# Shaping an antibody interface on a DUF2695 protein

A phenylalanine sits on a loop between two glutamate-bearing helices in the target, a DUF2695 domain-containing protein from Geodermatophilus. The binder is an antibody Fv, numbered sequentially along each chain. Every structure and binding outcome here is a computational prediction, not a measured result.

Target: MAPTGDVAPGCEAALLPLDRSQLDALREHVEALLAAGGCDQTHRATDAWAADHGIAPDRLHQGLEEYGGFCDCEVVMNVDPALVFEPGGQTAGGPSSR

Starting design: VH: QVQLVQSGAEVKKPGSSVKVSCKASGGTFSRLRINWVRQAPGQGLEWMGGIYVLLDHANYAQKFQGRVTITADKSTSTAYMELSSLRSEDTAVYYCARLVPENRRRPYEEPVWGQGTTVTVSS VL: QSVLTQPPSASGTPGQRVTISCSGSSSNTDIISVNWYQQLPGTAPKLLIYDDNKRPSGVPDRFSGSKSGTSASLAISGLQSEDEADYYCAALLRSGPNTVFGGGIKLTVL

That phenylalanine is target Phe70. Each mutant is built on and compared with the reference, the best design so far, beginning with the starting design.

## Mutant 1

The substitutions are heavy-chain His57→Ile in CDR-H2 and Arg106→Val in CDR-H3. The histidine rests against target Cys39 and Cys73, while the arginine grazes target Met77, Asp80 and Leu83.

By the model, this mutant is far more likely to bind, and it becomes the reference. Ile57 keeps both cysteines and adds target Leu34, and Val106 meets target Leu83. The pose shifts, and heavy-chain Arg104 gains a salt bridge to target Glu66. A better nonpolar fit may explain the gain, though neither substitution can be credited alone.

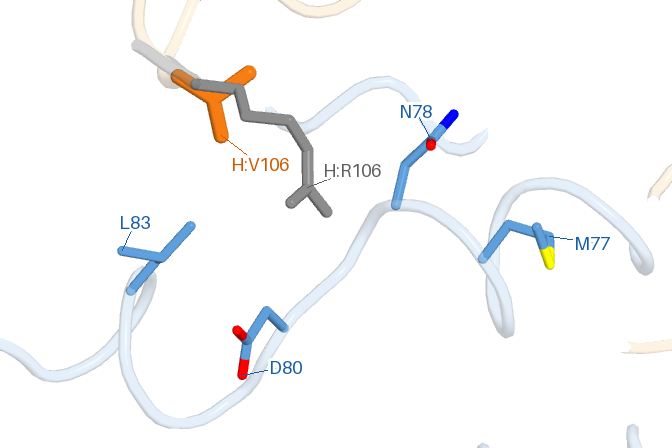
Heavy-chain Arg106→Val, with the old side chain gray, the new one orange, and target residues including Met77 and Leu83 blue. Here and below, any dashes link polar atoms that lie close in one sampled model; the discussion ignores those that don't recur across predictions.

## Mutant 2

Heavy-chain Leu55→Phe and Asn59→Ser both alter CDR-H2. Leu55 touches target Cys73 and Met77, and Asn59 hydrogen-bonds to target Gln41.

The model finds binding far less likely. Phe55 reaches target Leu34 and Val76, but heavy-chain Ile57 loses Leu34, and Ser59 touches Gln41 without the hydrogen bond. The ring may crowd its neighbor, the lost bond may matter, or both.

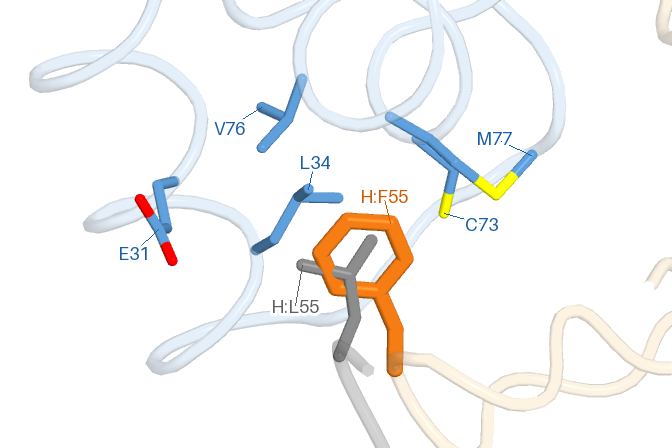
Heavy-chain Leu55→Phe beside target Leu34, Cys73, Val76 and Met77.

## Mutant 3

Heavy-chain Leu55→Ile reshapes the same contact with target Cys73 and Met77. Light-chain Arg94→Ser replaces the CDR-L3 residue that forms a salt bridge with target Glu65.

This pair is predicted to be far less likely to bind. The model cannot place the antibody reliably, so there are no new contacts to interpret. Losing the charge pair and branching closer to the backbone are both plausible costs.

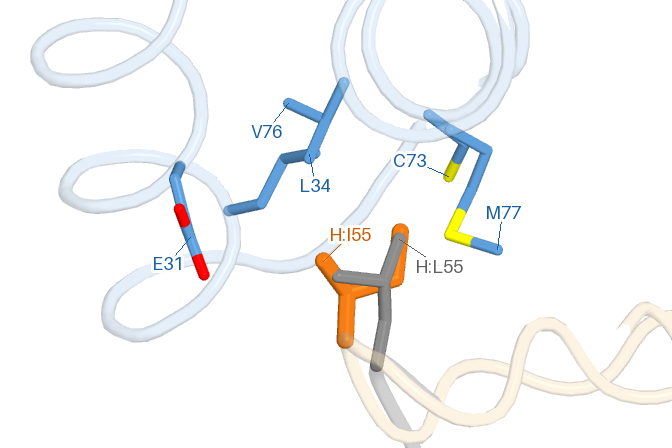
Heavy-chain Leu55→Ile with target Leu34, Cys73 and Met77.

## Mutant 4

Heavy-chain Glu102→Asp in CDR-H3 and light-chain Ile32→Leu in CDR-L1 change residues that lie against target Phe70.

Binding becomes less likely in the model. Leu32 holds on to the ring, but Asp102 only skims it, and light-chain Leu92 loses contact with it. Even these conservative substitutions seem to loosen the packing there.

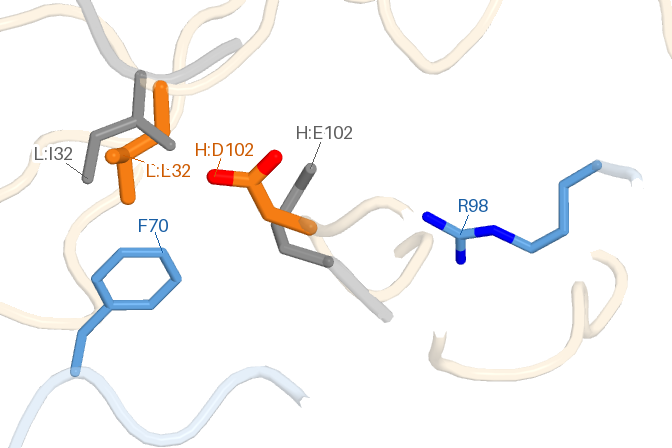
Heavy-chain Glu102→Asp and light-chain Ile32→Leu near target Phe70 and Arg98, with the old binder laid onto the new pose.

## Mutant 5

Heavy-chain Glu102→Pro comes with heavy-chain Val106→Arg, which restores the starting residue. The glutamate contacts target Phe70, and the valine target Leu83.

The model rates the mutant more likely to bind, so both substitutions enter the reference. Pro102 sits against Phe70, while Arg106 keeps Leu83 and hydrogen-bonds to target Asn78. Heavy-chain Leu55 also gains target Glu31 and Leu34. Proline may steady the loop, and a more positive charge may suit this acidic site.

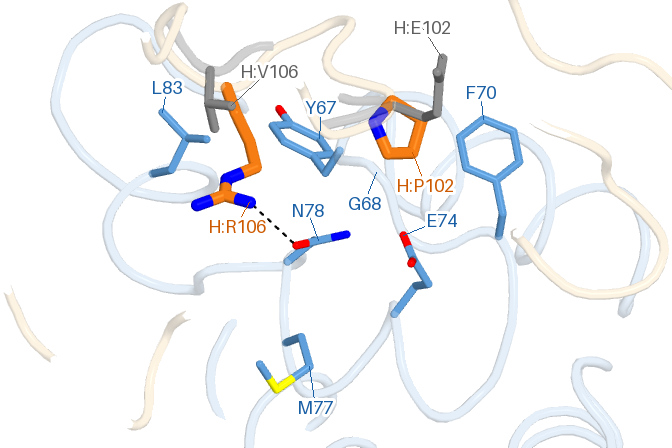
Heavy-chain Val106→Arg and Glu102→Pro with target Phe70, Asn78 and Leu83.

## Mutant 6

Next come heavy-chain Asn103→Gly and Arg106→Ser. Asn103 has no consistent partner in the reference, whereas Arg106 contacts target Asn78 and Leu83.

Predicted to be more likely to bind, this mutant takes over as the reference. Ser106 hydrogen-bonds to the backbone of target Tyr67, and Gly103 lightly brushes target Glu65 through Gly68, plus Phe70. Together, the smaller residues may let CDR-H3 settle against the target's main chain.

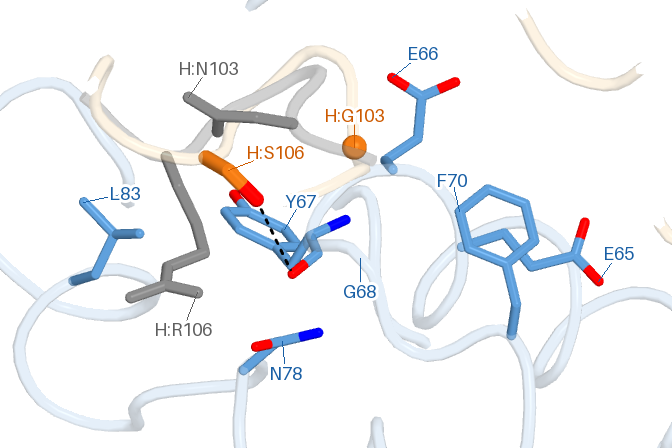
Heavy-chain Arg106→Ser and Asn103→Gly around target Glu66, Tyr67, Phe70 and Asn78.

## Mutant 7

Light-chain Ser33→Gly and Pro97→Gly remove side chains from CDR-L1 and CDR-L3. Ser33 makes no lasting target contact, while Pro97 leans on target Gln41 and Cys71.

The modelled likelihood of binding is about the same, and the reference stays. Gly33 remains out of contact, and Gly97 just grazes Gln41. The proline's contacts appear dispensable, at least in this pairing.

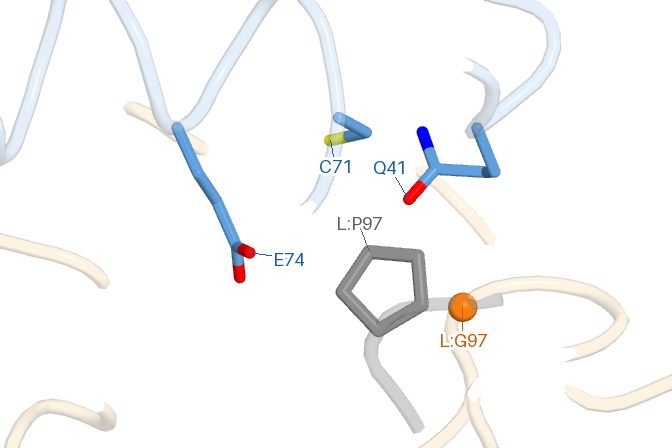
Light-chain Pro97→Gly near target Gln41, Cys71 and Glu74.

## Mutant 8

Heavy-chain Ile57→Thr changes the residue covering target Leu34, Cys39 and Cys73. Heavy-chain Ser106→Arg replaces the one bonded to the backbone of target Tyr67.

The result is less likely to bind, by the model. Thr57 retains only Cys73, and Arg106 touches Tyr67 but bonds to the backbone of target Asn78. Heavy-chain Tyr52 and Asn59 lose target Cys73 and Gln41, respectively. Thinner CDR-H2 packing is a likely cause, although the arginine may contribute.

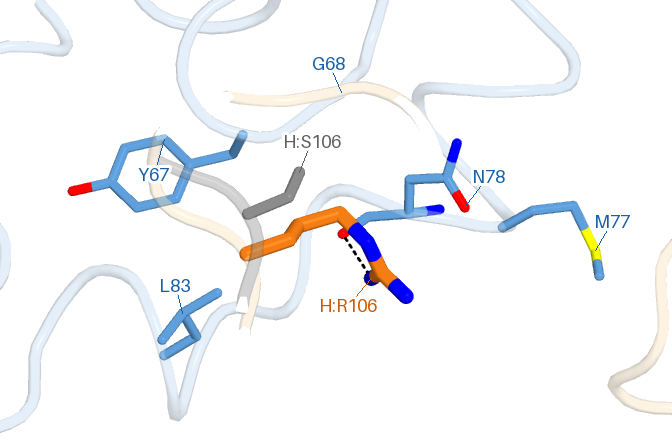
Heavy-chain Ser106→Arg among target Tyr67, Asn78 and Leu83.

## Mutant 9

Light-chain Ile32→Ser alters a contact with target Phe70, and light-chain Pro97→Tyr alters those with target Gln41 and Cys71.

The model judges binding less likely. Ser32 still touches Phe70, Tyr97 lies against target Cys71 and Glu74, and heavy-chain Leu55 loses target Leu34. Serine offers the ring less nonpolar surface, and the bulky tyrosine may nudge the interface.

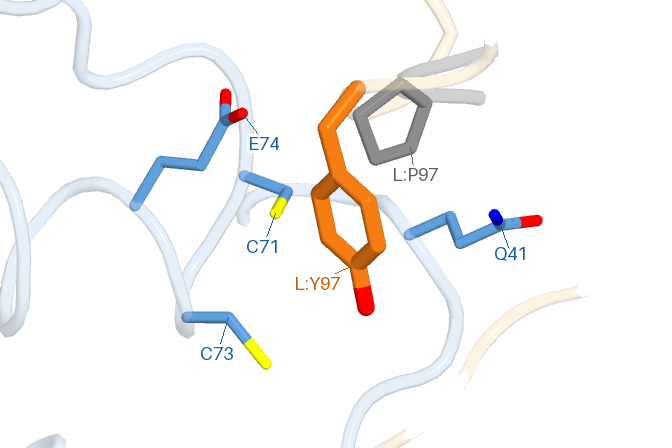
Light-chain Pro97→Tyr beside target Gln41, Cys71 and Glu74.

## Mutant 10

Heavy-chain Pro102→Arg replaces a partner of target Phe70, while light-chain Ser33→Gly changes a residue with no regular contact.

This combination lowers the predicted likelihood of binding. Arg102 keeps Phe70 and adds a salt bridge to target Glu74, yet light-chain Pro97 loses target Gln41 and Cys71, and heavy-chain Leu55 loses target Leu34. Since Gly33 is tolerated in mutant 7, suspicion falls on the arginine, whose salt bridge may not repay the disturbed packing.

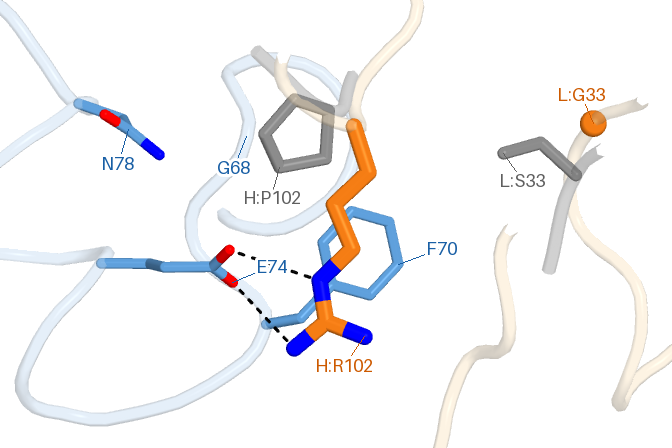
Heavy-chain Pro102→Arg and light-chain Ser33→Gly with target Phe70 and Glu74.

## Mutant 11

Heavy-chain Tyr52→Met in CDR-H2 is paired with light-chain Pro97→His. The tyrosine lies over target Cys73, Glu74 and Met77 and hydrogen-bonds to Glu74; the proline touches target Gln41 and Cys71.

According to the model, the mutant is less likely to bind. Met52 loses Glu74, while His97 adds target Cys39 and Cys73. Heavy-chain Ile57 loses Cys39, and heavy-chain Arg31 approaches target Arg27. The missing hydrogen bond and repulsion between the arginines could both count against it.

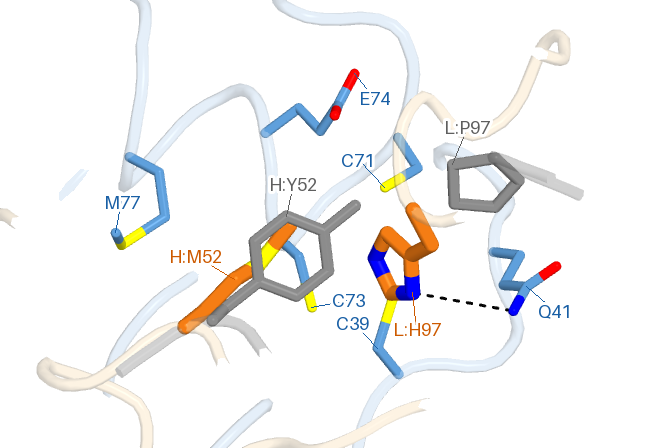
Light-chain Pro97→His and heavy-chain Tyr52→Met around target Cys39, Cys73, Glu74 and Met77.

## Mutant 12

Heavy-chain Pro102→Phe and light-chain Ile32→Trp put aromatic rings at positions that contact target Phe70.

Binding is computed to be less likely. Both rings meet Phe70 and Trp32 also reaches target Glu65, but heavy-chain Leu55 slips off target Leu34. Extra bulk here may compromise the fit elsewhere.

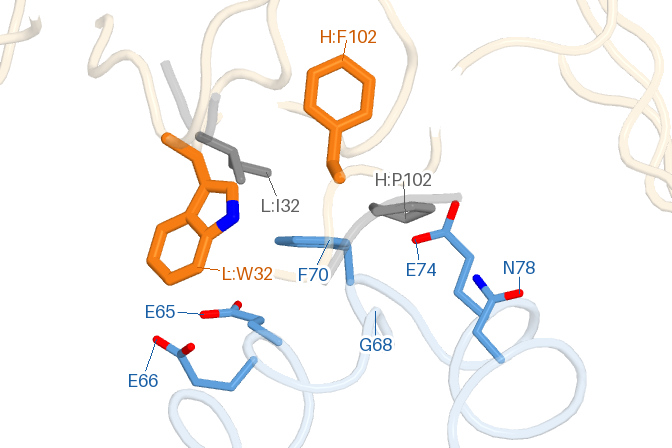
Heavy-chain Pro102→Phe and light-chain Ile32→Trp near target Glu65 and Phe70.

## Mutant 13

Heavy-chain Val53→Thr and Gly103→Ser each add a hydroxyl. Val53, in CDR-H2, grazes target Met77, and Gly103 skims the stretch around target Tyr67.

The model considers this mutant less likely to bind. Thr53 still grazes Met77. Ser103 bonds to the Tyr67 backbone, while heavy-chain Ser106 loses that bond and heavy-chain Pro107 leaves target Leu83. This rearrangement may outweigh a salt bridge gained between heavy-chain Arg105 and target Glu66.

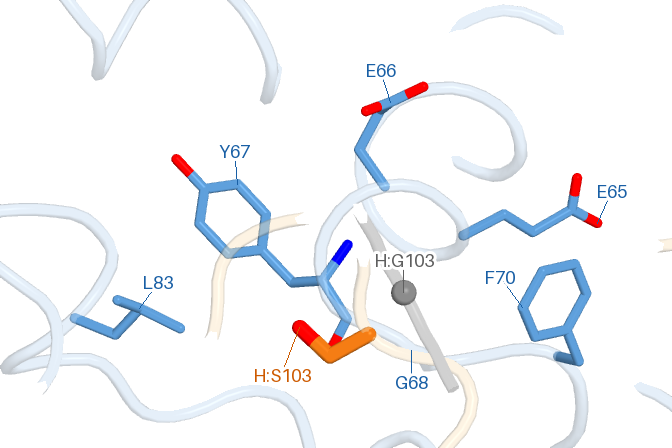
Heavy-chain Gly103→Ser beside target Glu66, Tyr67 and Gly68.

## Mutant 14

Heavy-chain Val53→Ser and light-chain Gly96→Asp in CDR-L3 change residues that only brush target Met77 and Gln41, respectively.

In the model, binding is far less likely. Neither new residue holds a target contact, and the salt bridge from heavy-chain Arg104 to target Glu66 disappears. Heavy-chain Leu55 loses target Leu34, and light-chain Pro97 loses target Cys71. Direct contacts do not explain so large a drop; altered loop shapes or added negative charge might.

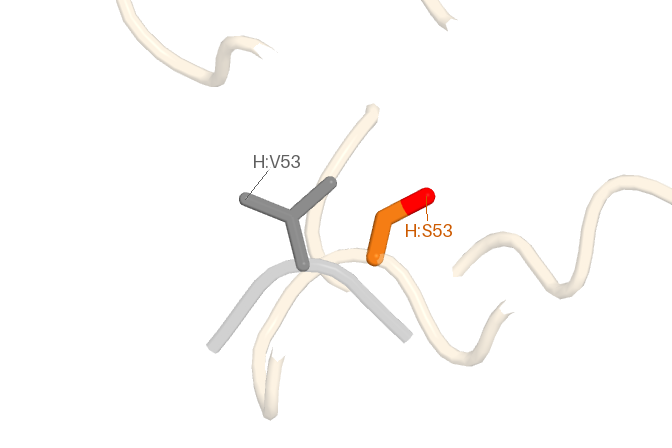
Heavy-chain Val53→Ser, with no target residue close enough to be drawn.

## Mutant 15

Heavy-chain Pro107→Trp enlarges a CDR-H3 residue resting on target Leu83. Light-chain Ser95→Thr changes a CDR-L3 residue without a stable partner.

The mutant is about as likely to bind as the reference, by the model, and is not kept. Thr95 stays out of contact. Trp107 spreads across target Asp80, Ala82, Leu83, Gln90, Thr91 and Arg98 and bonds to the backbone of target Gly89. Several of these lie in a possibly flexible tail, where contacts may be worth little.

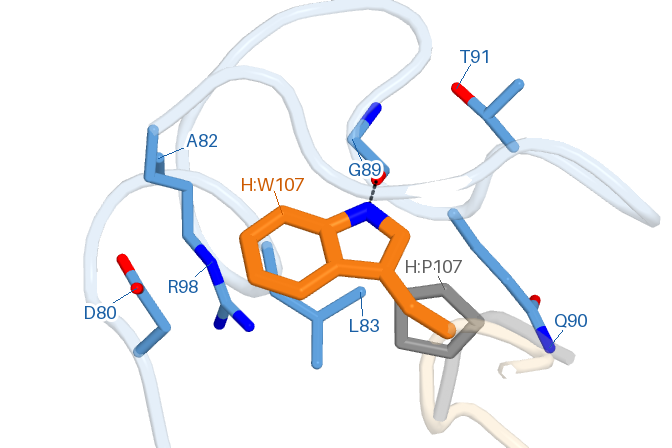
Heavy-chain Pro107→Trp with target Asp80, Leu83, Gly89 and Arg98.

## The best design and what the predictions favor

Mutant 6 is the best overall. It carries heavy-chain His57→Ile, Glu102→Pro, Asn103→Gly and Arg106→Ser. The model is confident of its interface and finds it far more likely to bind than the starting design.

Final design: VH: QVQLVQSGAEVKKPGSSVKVSCKASGGTFSRLRINWVRQAPGQGLEWMGGIYVLLDIANYAQKFQGRVTITADKSTSTAYMELSSLRSEDTAVYYCARLVPPGRRSPYEEPVWGQGTTVTVSS VL: QSVLTQPPSASGTPGQRVTISCSGSSSNTDIISVNWYQQLPGTAPKLLIYDDNKRPSGVPDRFSGSKSGTSASLAISGLQSEDEADYYCAALLRSGPNTVFGGGIKLTVL

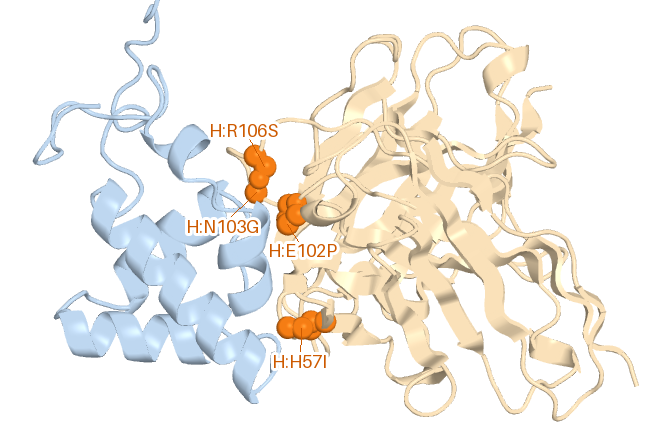
The final complex, with the target pale blue, the binder pale orange and side chains that differ from the start as orange spheres.

The predictions favor aliphatic heavy-chain residues, Leu54, Leu55 and Ile57, over the target patch of Leu34, Cys39, Cys73, Val76 and Met77, with heavy-chain Tyr52 bonded to target Glu74. At target Phe70, they favor modest nonpolar partners, heavy-chain Pro102 and light-chain Ile32. Small heavy-chain residues at 103 and 106 suit the backbone around target Tyr67, whose contacts include heavy-chain Arg105. Heavy-chain Arg104 and light-chain Arg94 supply positive charge for target Glu66 and Glu65.

Because substitutions come in pairs, warnings about single positions remain inferences. The predictions argue against bulky rings around target Phe70, replacing heavy-chain Leu55, polar residues at heavy-chain 53 or 57, and an acid at light-chain 96. Extra contacts in one place seem to offer little when packing elsewhere is lost.